Engineer: What surface does this nanobody cover, and what are we starting from?

Target, the mRNA interferase MazF from Clostridia: MPAEIPRPGDIYRVSLEGTGHILRGPHYAVVVSDEPFNYLSTVVIVPLSTGARPATFRPELTFHGKVTRALPDQIRAVDKRRLKDFQGNVASTSFFMALQASLQDLLALN

Starting nanobody: QVQLQESGGGLVQPGGSLRLSCAASGDIFSDMAMGWYRQAPGHQRELVAVKYSGVVGAYTESVKGRFTISRDNARKMVYLQMNSLKPEDTAVYYCNADRYIVRYGRVYREDYWGQGTQVTVSS

Folding the sequences together gives this model.
């Protein structure tokens, strides 16, 4: 059962909007914004993709039987109402720790 | 399926260095994080460092800048280079491999552990 307020590490299905090289269409995504900020109308997510190429910033998990990559380079805000089909929470996992490390590198926060 | 064997622990003075090694046997997949956990007496086991193949390493805050995790996928090895060691780094260090599987709205963990190697940092 999804939480009333999305939590960091929650996985939802979301229909993304984008043009050019920005991902669009239905994707699962990981919420990466911290819970106090998730009281706003939007949350920050990182999409998951089975088709993306490997990179030093794309940690992986098995999702619905397929190796799937987080795409921190496609990080974005989405309206909370677009979050559907809760798939579990990965906040306590080494995958999420690796995702956070990848975001730090990508965003030059070191 | 996956078996892990650590080596390289020992006694070292504060400020010293050690390199831990972990040999893996069995099938290692790209969605497996290889890593190191540690457990000191009276404490819970804590994640120290983790690395997916080809992805930057992630570290717990207390070891950032001092410890470096690396993987050699061809040899099925993972290493932890520990520099500037402190007495609070004293613990049994465990090699770990895990993967997270999302199915039917649930997250499952498969994990594998070595037997541990003692690291002692004493003045």
């Amino acid at each position: 059962m999804p939480a009333e307020i999305p939590r960091p590490g929650d996985i939802y299905r979301v229909s993304l909007e984008g043009t050019g090289h920005i991902l669009r269409g239905p994707h699962y995504a990981v919420v990466v914004s911290d819970e106090p900020f998730n009281y706003l109308s939007t949350v920050v997510i990182v999409p998951l993709s089975t088709g993306a190429r490997p990179a030093t910033f794309r940690p992986e998990l098995t999702f619905h039987g397929k190796v799937t990559r987080a795409l921190p380079d496609q990080i974005r805000a989405v309206d909370k109402r677009r979050l559907k089909d809760f798939q579990g929470n990965v906040a306590s996992t080494s995958f999420f720790m690796a995702l956070q490390a990848s975001l730090q590198d990508l965003l030059a926060l070191n | 399926q996956v078996q892990l064997q650590e080596s390289g622990g020992g006694l070292v003075q504060p400020g010293g260095s050690l390199r831990l090694s972990c040999a893996a046997s069995g099938d290692i997949f790209s969605d497996m994080a290889m890593g190191w956990y540690r457990q000191a007496p009276g404490h819970q086991r804590e994640l120290v460092a983790v690395k997916y193949s080809g992805v930057v390493g992630a570290y717990t805050e207390s070891v950032k800048g001092r410890f470096t995790i690396s993987r050699d996928n061809a040899r099925k090895m993972v290493y932890l280079q520990m520099n500037s060691l402190k007495p609070e780094d004293t613990a049994v260090y465990y090699c770990n491999a895990d993967r997270y599987i999302v199915r039917y709205g649930r997250v499952y963990r498969e994990d594998y552990w070595g037997q541990g190697t003692q690291v002692t940092v004493s003045s």

Analyst: It covers a target strand around Thr62, a helix running from Ser94 to Asp105, and neighbouring loops. The binder's CDR3 pairs with the strand, while CDR2 lies against the helix. Numbering is sequential along each chain, not an antibody scheme. All the structures and binding effects here are computed, and none is measured.

Engineer: Do the binder mutations Asp31Asn, Gly105Asp and Val107Asn together damage the interface?

Analyst: Yes, predicted binding suffers. Binder Asp31 hydrogen-bonds to target Thr62, Gly105 grazes target Phe86 through Gly88, and Val107 rests on target Gly88 and Val90. The variant has no reliable modelled position, and this combination cannot show which mutation is responsible.

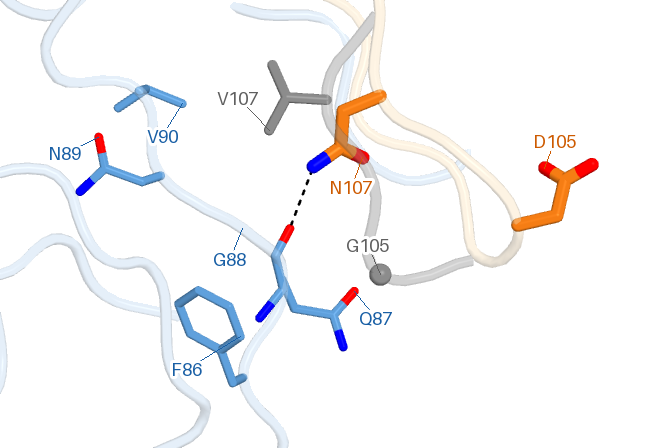
Val107Asn and Gly105Asp near target Phe86 through Val90, with old side chains gray, new ones orange and target residues blue. These views use one predicted model apiece and draw its polar contacts as dashes; the discussion ignores those that don't recur across predictions.

Engineer: In which direction does Val107Asn alone push binding?

Analyst: Downward, in the prediction. The new contacts are uncertain, but valine offers target Gly88 and Val90 a nonpolar surface, and a polar amide probably suits that patch less well.

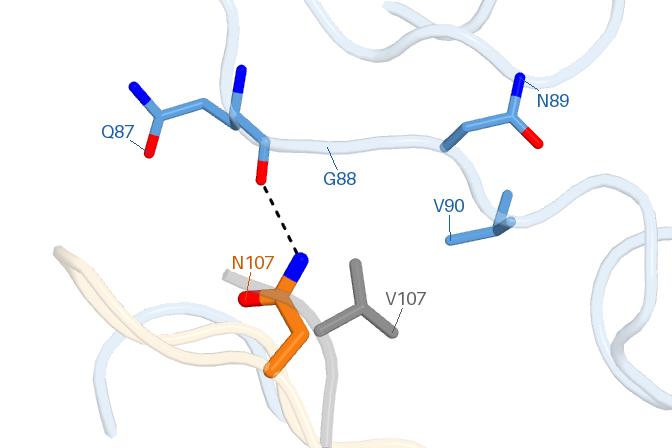
Val107Asn beside target Gln87, Gly88, Asn89 and Val90.

Engineer: Which binds more tightly, the Tyr52Glu variant or the working design?

Analyst: The working design is predicted to. In CDR2, the Tyr52 ring lies against target Pro59, Phe95 and Ala98, and the residue hydrogen-bonds to the Phe95 backbone. The variant cannot be placed reliably, but glutamate would presumably give up that packing and put a charge in nonpolar surroundings.

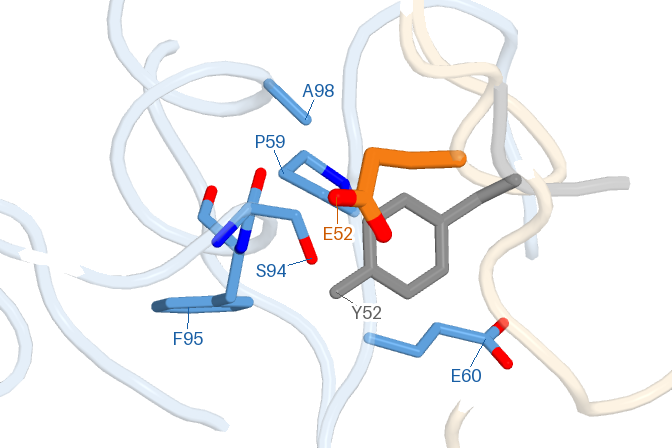
Tyr52Glu laid onto the earlier pose, near target Pro59, Phe95 and Ala98.

Engineer: Can I order Arg99His without worrying about losing binding?

Analyst: No, binding is expected to drop. Arg99 in CDR3 only brushes target Thr62, and the histidine's placement is uncertain, so the contacts do not explain the loss.

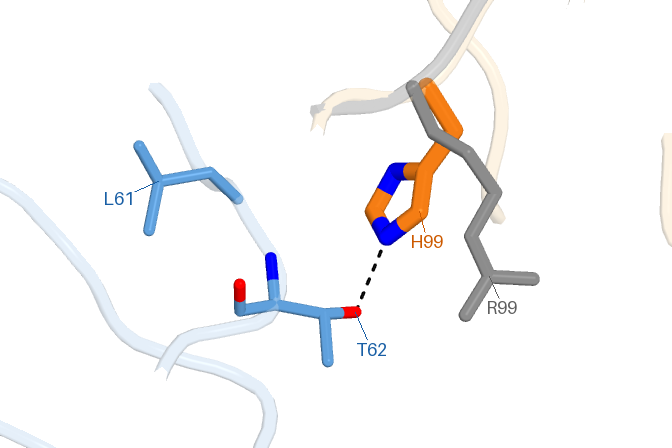
Arg99His near target Leu61 and Thr62.

Engineer: Is binding lower or higher after Arg99Tyr, Val102Asn and Gly105Asp?

Analyst: Much lower, as modelled, with no dependable pose. Binder Arg99 and Gly105 hardly reach the target, whereas Val102 makes backbone hydrogen bonds with target Thr62 and His64 and nestles against Phe63 and Gln87. Making that side chain polar is a plausible cause, though the other mutations may contribute.

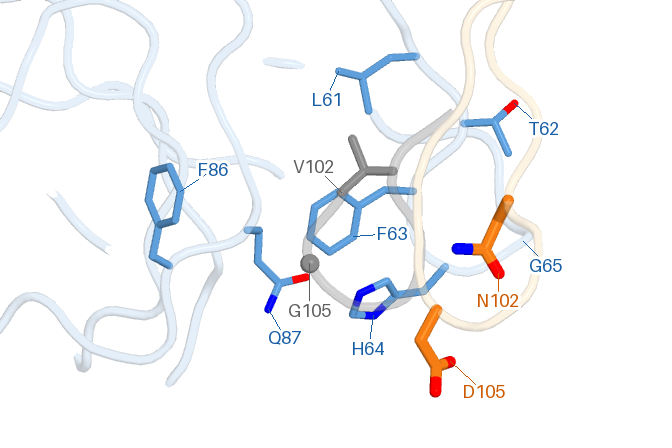
Val102Asn and Gly105Asp laid onto the earlier pose, near target Thr62, Phe63, His64 and Gln87.

Engineer: Can you tell me whether Val102Trp harms the interface?

Analyst: Yes, computed binding suffers badly. Tryptophan is largely nonpolar but far bulkier than valine. No trustworthy pose emerges, so I can only infer that it crowds the space by target Phe63 and disturbs the backbone pairing.

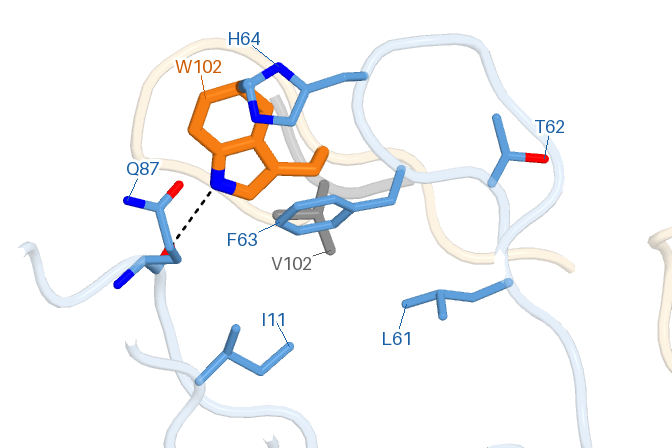
Val102Trp among target Ile11, Leu61, Phe63 and Gln87.

Engineer: Which way do Ala58Tyr and Ile101Thr move binding?

Analyst: Sharply downward, by prediction. Ala58 in CDR2 sits against target Met97, and Ile101 in CDR3 against target Thr62. The new contacts are unresolved. Tyrosine may be too large beside the helix, and threonine offers less nonpolar surface, but their effects cannot be separated.

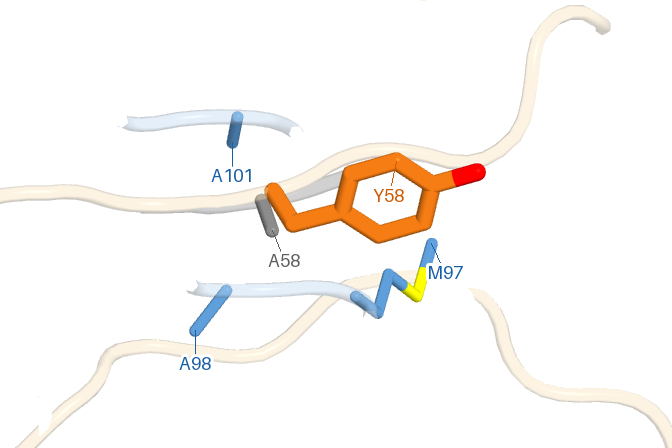
Ala58Tyr laid onto the earlier pose, beside target Met97, Ala98 and Ala101.

Engineer: Compare Asp98Glu with the working design, still our starting sequence. Which binds more tightly?

Analyst: The Asp98Glu variant is predicted to, and it becomes the working design. Either acid at this CDR3 position hydrogen-bonds to target Ser94. Elsewhere, binder Tyr100 gains a hydrogen bond to the Ser94 backbone, and binder Val56 now meets target Ala101. Glutamate's extra methylene may preserve its own bond while letting the binder settle against the helix.

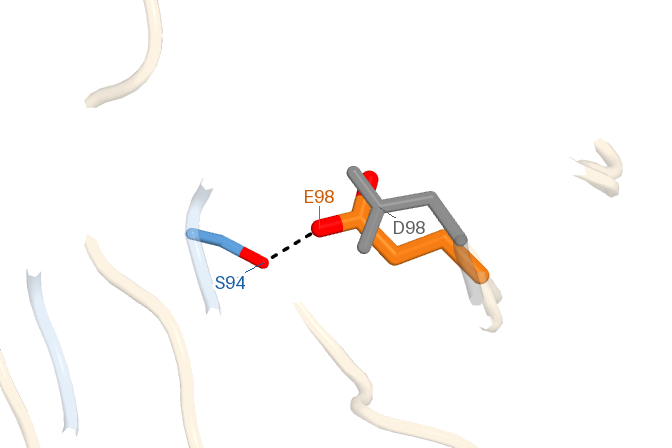
Asp98Glu beside target Ser94.

Engineer: Could I add Val56Ala, Arg99Pro and Val107Arg without losing binding?

Analyst: No, expect a large drop. Binder Val56 pairs with the backbone of target Thr56 and touches Ala101, Arg99 skims target Thr62, and Val107 covers target Gly88 and Val90. Without a credible pose, several explanations remain: alanine removes packing, proline constrains CDR3, and arginine brings charge to a nonpolar patch.

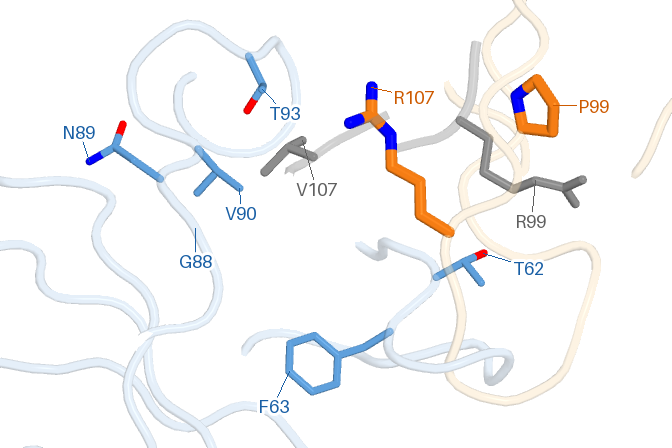
Val107Arg and Arg99Pro laid onto the earlier pose, near target Thr62, Gly88 and Val90.

Engineer: Does binding end up lower or higher with Val56Ile, Arg103Asp and Tyr104Gly?

Analyst: Higher, as computed, so all three join Asp98Glu in the working design. Ile56 keeps the backbone bond to target Thr56 and lies against Thr56, Ala101 and Asp105. In CDR3, position 103 grazes target His64 before and after, while Gly104 gives up tyrosine's faint contact with target His64 and Gln87. Isoleucine's added reach could explain the gain, but no variant isolates it.

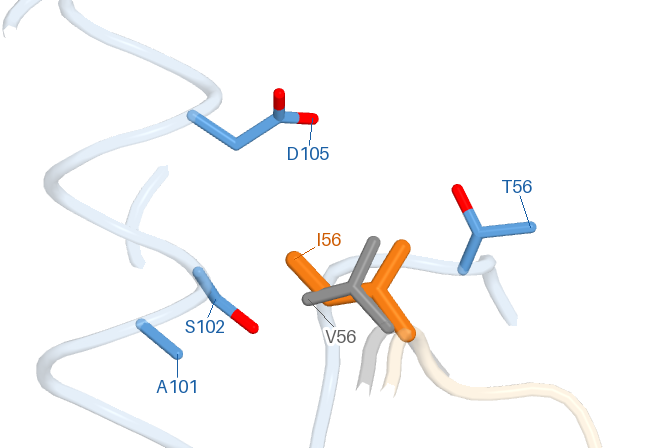
Val56Ile near target Thr56, Ala101, Ser102 and Asp105.

Engineer: Does Gly54Asp damage the interface?

Analyst: Yes, predicted binding falls steeply. Gly54 in CDR2 lightly touches target Ala55 and Thr56, while aspartate finds no lasting partner. Binder Ile56 loses its backbone bond to target Thr56, and binder Val55 and Leu47 come away from target Pro59 and Ser94, respectively. Glycine may permit a loop shape that aspartate disfavors.

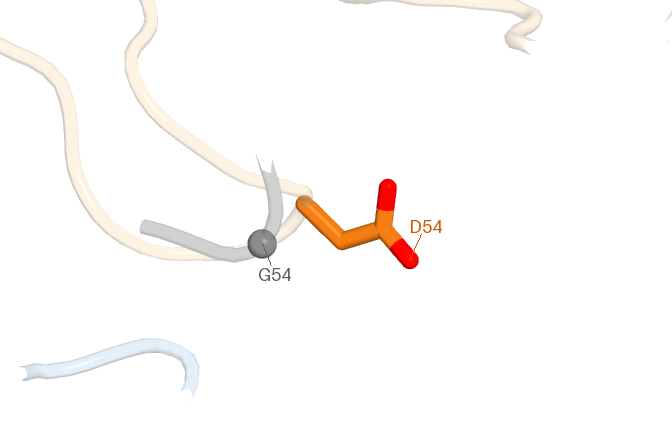
Gly54Asp with the old binder laid onto the new pose and no target residue close enough to draw.

Engineer: Where do Ser30Ala and Tyr59Pro push binding?

Analyst: Far downward, in the model. In CDR1, alanine cannot make serine's hydrogen bond to target Glu60, and in CDR2, proline loses tyrosine's slight contact with target Met97. Binder Asp31 also stops packing against Glu60, and binder Leu47 and Val50 leave target Ser94. Proline may distort the binder's backbone, though it is not tested alone.

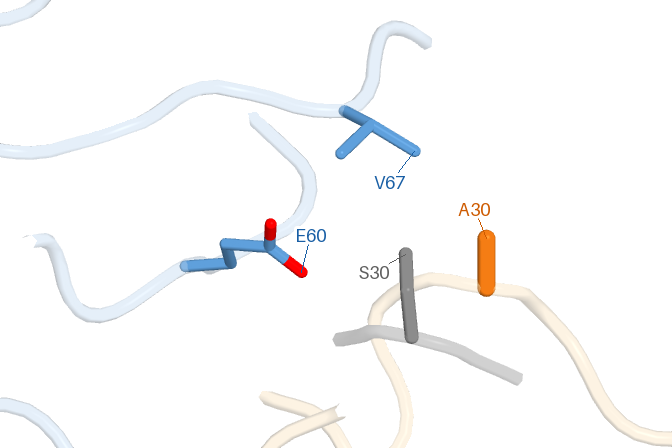
Ser30Ala near target Glu60 and Val67.

Engineer: Which holds the target more tightly, the working design or a variant with Tyr100Met and Ile101Leu?

Analyst: The working design, by a wide predicted margin. Met100 retains the backbone pairing with target Thr62 and the contact with Thr93, but loses tyrosine's packing and hydrogen bond at Ser94. Leu101 touches Thr62 as isoleucine does. Binder Tyr52 also loses its hold on Ser94, and binder Arg99 loses a hydrogen bond it makes to Thr62 in the working design. I suspect the disruption around Ser94, but either mutation could contribute.

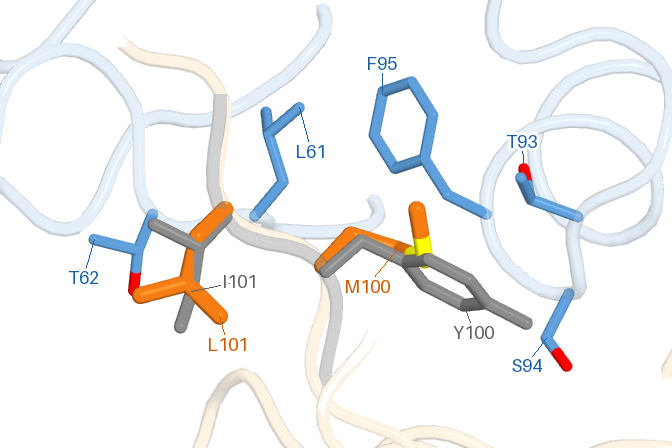
Tyr100Met and Ile101Leu near target Thr62, Thr93 and Ser94.

Engineer: Is Val102Phe safe to order, as far as binding goes?

Analyst: No, binding is expected to fall greatly. Phenylalanine keeps valine's backbone bonds and its contacts with target Ile11, Phe63 and Gln87, and even adds Leu61. Yet binder Tyr52 and Tyr100 lose their hydrogen bonds to target Ser94. Taken with tryptophan, this suggests that extra bulk here costs fit elsewhere.

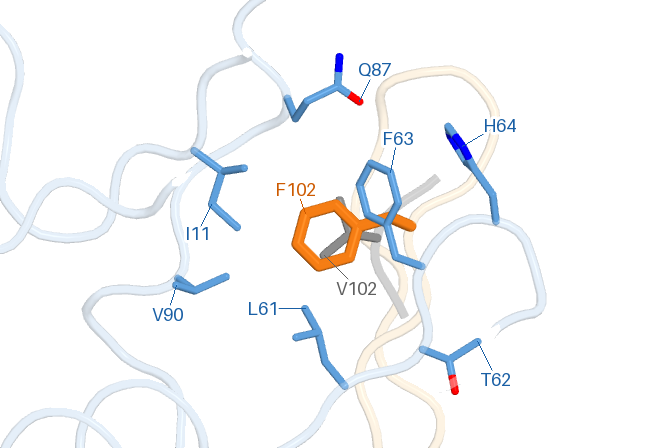
Val102Phe among target Ile11, Leu61, Phe63 and Gln87.

Engineer: Is binding lower or higher after Ser30Thr and Ala58Leu?

Analyst: Far lower, the prediction says. Thr30 loses serine's bond to target Glu60. Leu58 reaches target Ala98 as well as Met97, but the binder's framework Leu47 leaves target Ser94 and Met97, and binder Val55 leaves target Pro59. A larger residue at 58 may prop the binder off the helix. That would fit Ala58Tyr too, although both come with a second mutation.

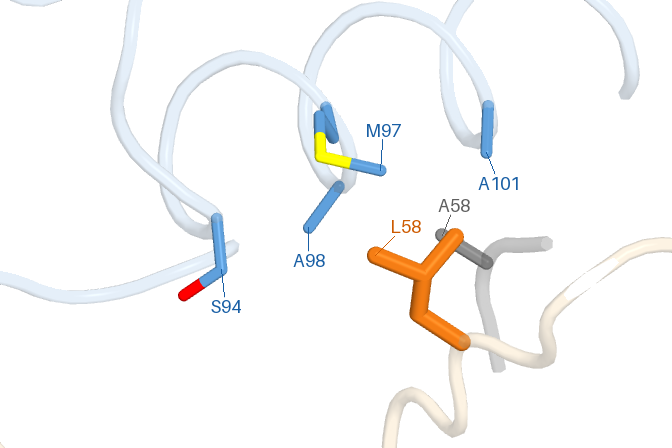
Ala58Leu beside target Ser94, Met97, Ala98 and Ala101.

Engineer: Would Ser30Gly with Asp31Asn damage the interface?

Analyst: No, predicted binding benefits, and both are kept. Gly30 gives up the hydrogen bond to target Glu60. Asp31 bonds to target Thr62 and lies against Glu60, Leu61 and Val67, whereas Asn31 only skims that area. Binder Arg99 loses its Thr62 bond too, while binder Val102 gains contact with target Leu61. These contacts do not readily explain the gain, though removing a negative charge beside Glu60 might help.

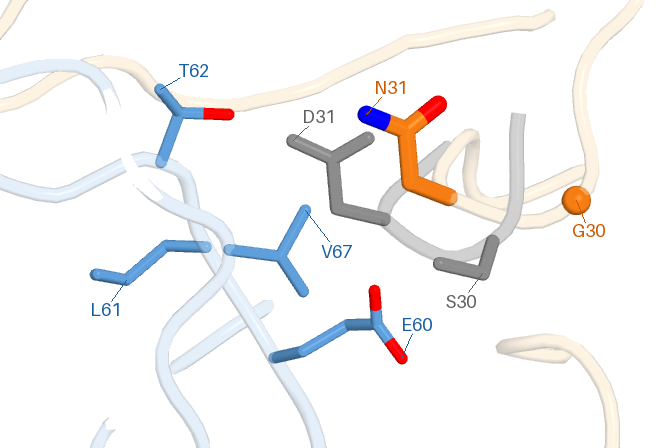
Asp31Asn and Ser30Gly near target Glu60, Leu61, Thr62 and Val67.

Engineer: Which design comes out best overall?

Analyst: The one carrying Ser30Gly, Asp31Asn, Val56Ile, Asp98Glu, Arg103Asp and Tyr104Gly. It is predicted to bind far better than the start, with a confidently modelled interface.

Final nanobody: QVQLQESGGGLVQPGGSLRLSCAASGDIFGNMAMGWYRQAPGHQRELVAVKYSGVIGAYTESVKGRFTISRDNARKMVYLQMNSLKPEDTAVYYCNAERYIVDGGRVYREDYWGQGTQVTVSS

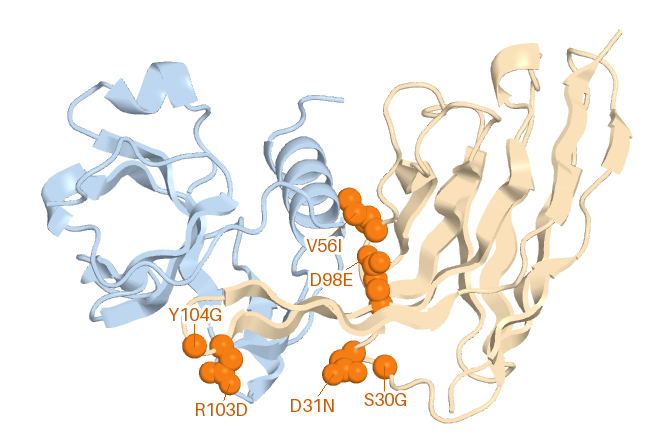
The whole final complex, with the target pale blue, the binder pale orange and side chains that differ from the start as orange spheres.

Engineer: What does this target want from a binder?

Analyst: The predictions favor a CDR3 that pairs its backbone with target Thr62 and His64 through Tyr100 and Val102. Compact nonpolar side chains suit binder positions 102 and 107, where valine fares best. Around target Ser94 and Phe95, they favor glutamate at binder position 98 and tyrosines at 52 and 100, which combine packing with hydrogen bonds. Isoleucine at 56 appears to bridge target Thr56 and the helix, while small Gly54 and Ala58 seem to keep CDR2 and Leu47 seated. The CDR1 hydrogen bonds look dispensable in the final design.

They disfavor aromatic bulk at binder position 102, acids at 52 or 54, histidine at 99 and asparagine at 107. With less certainty, because the mutations come in combinations, they also argue against larger residues at 58 and proline at 59 or 99.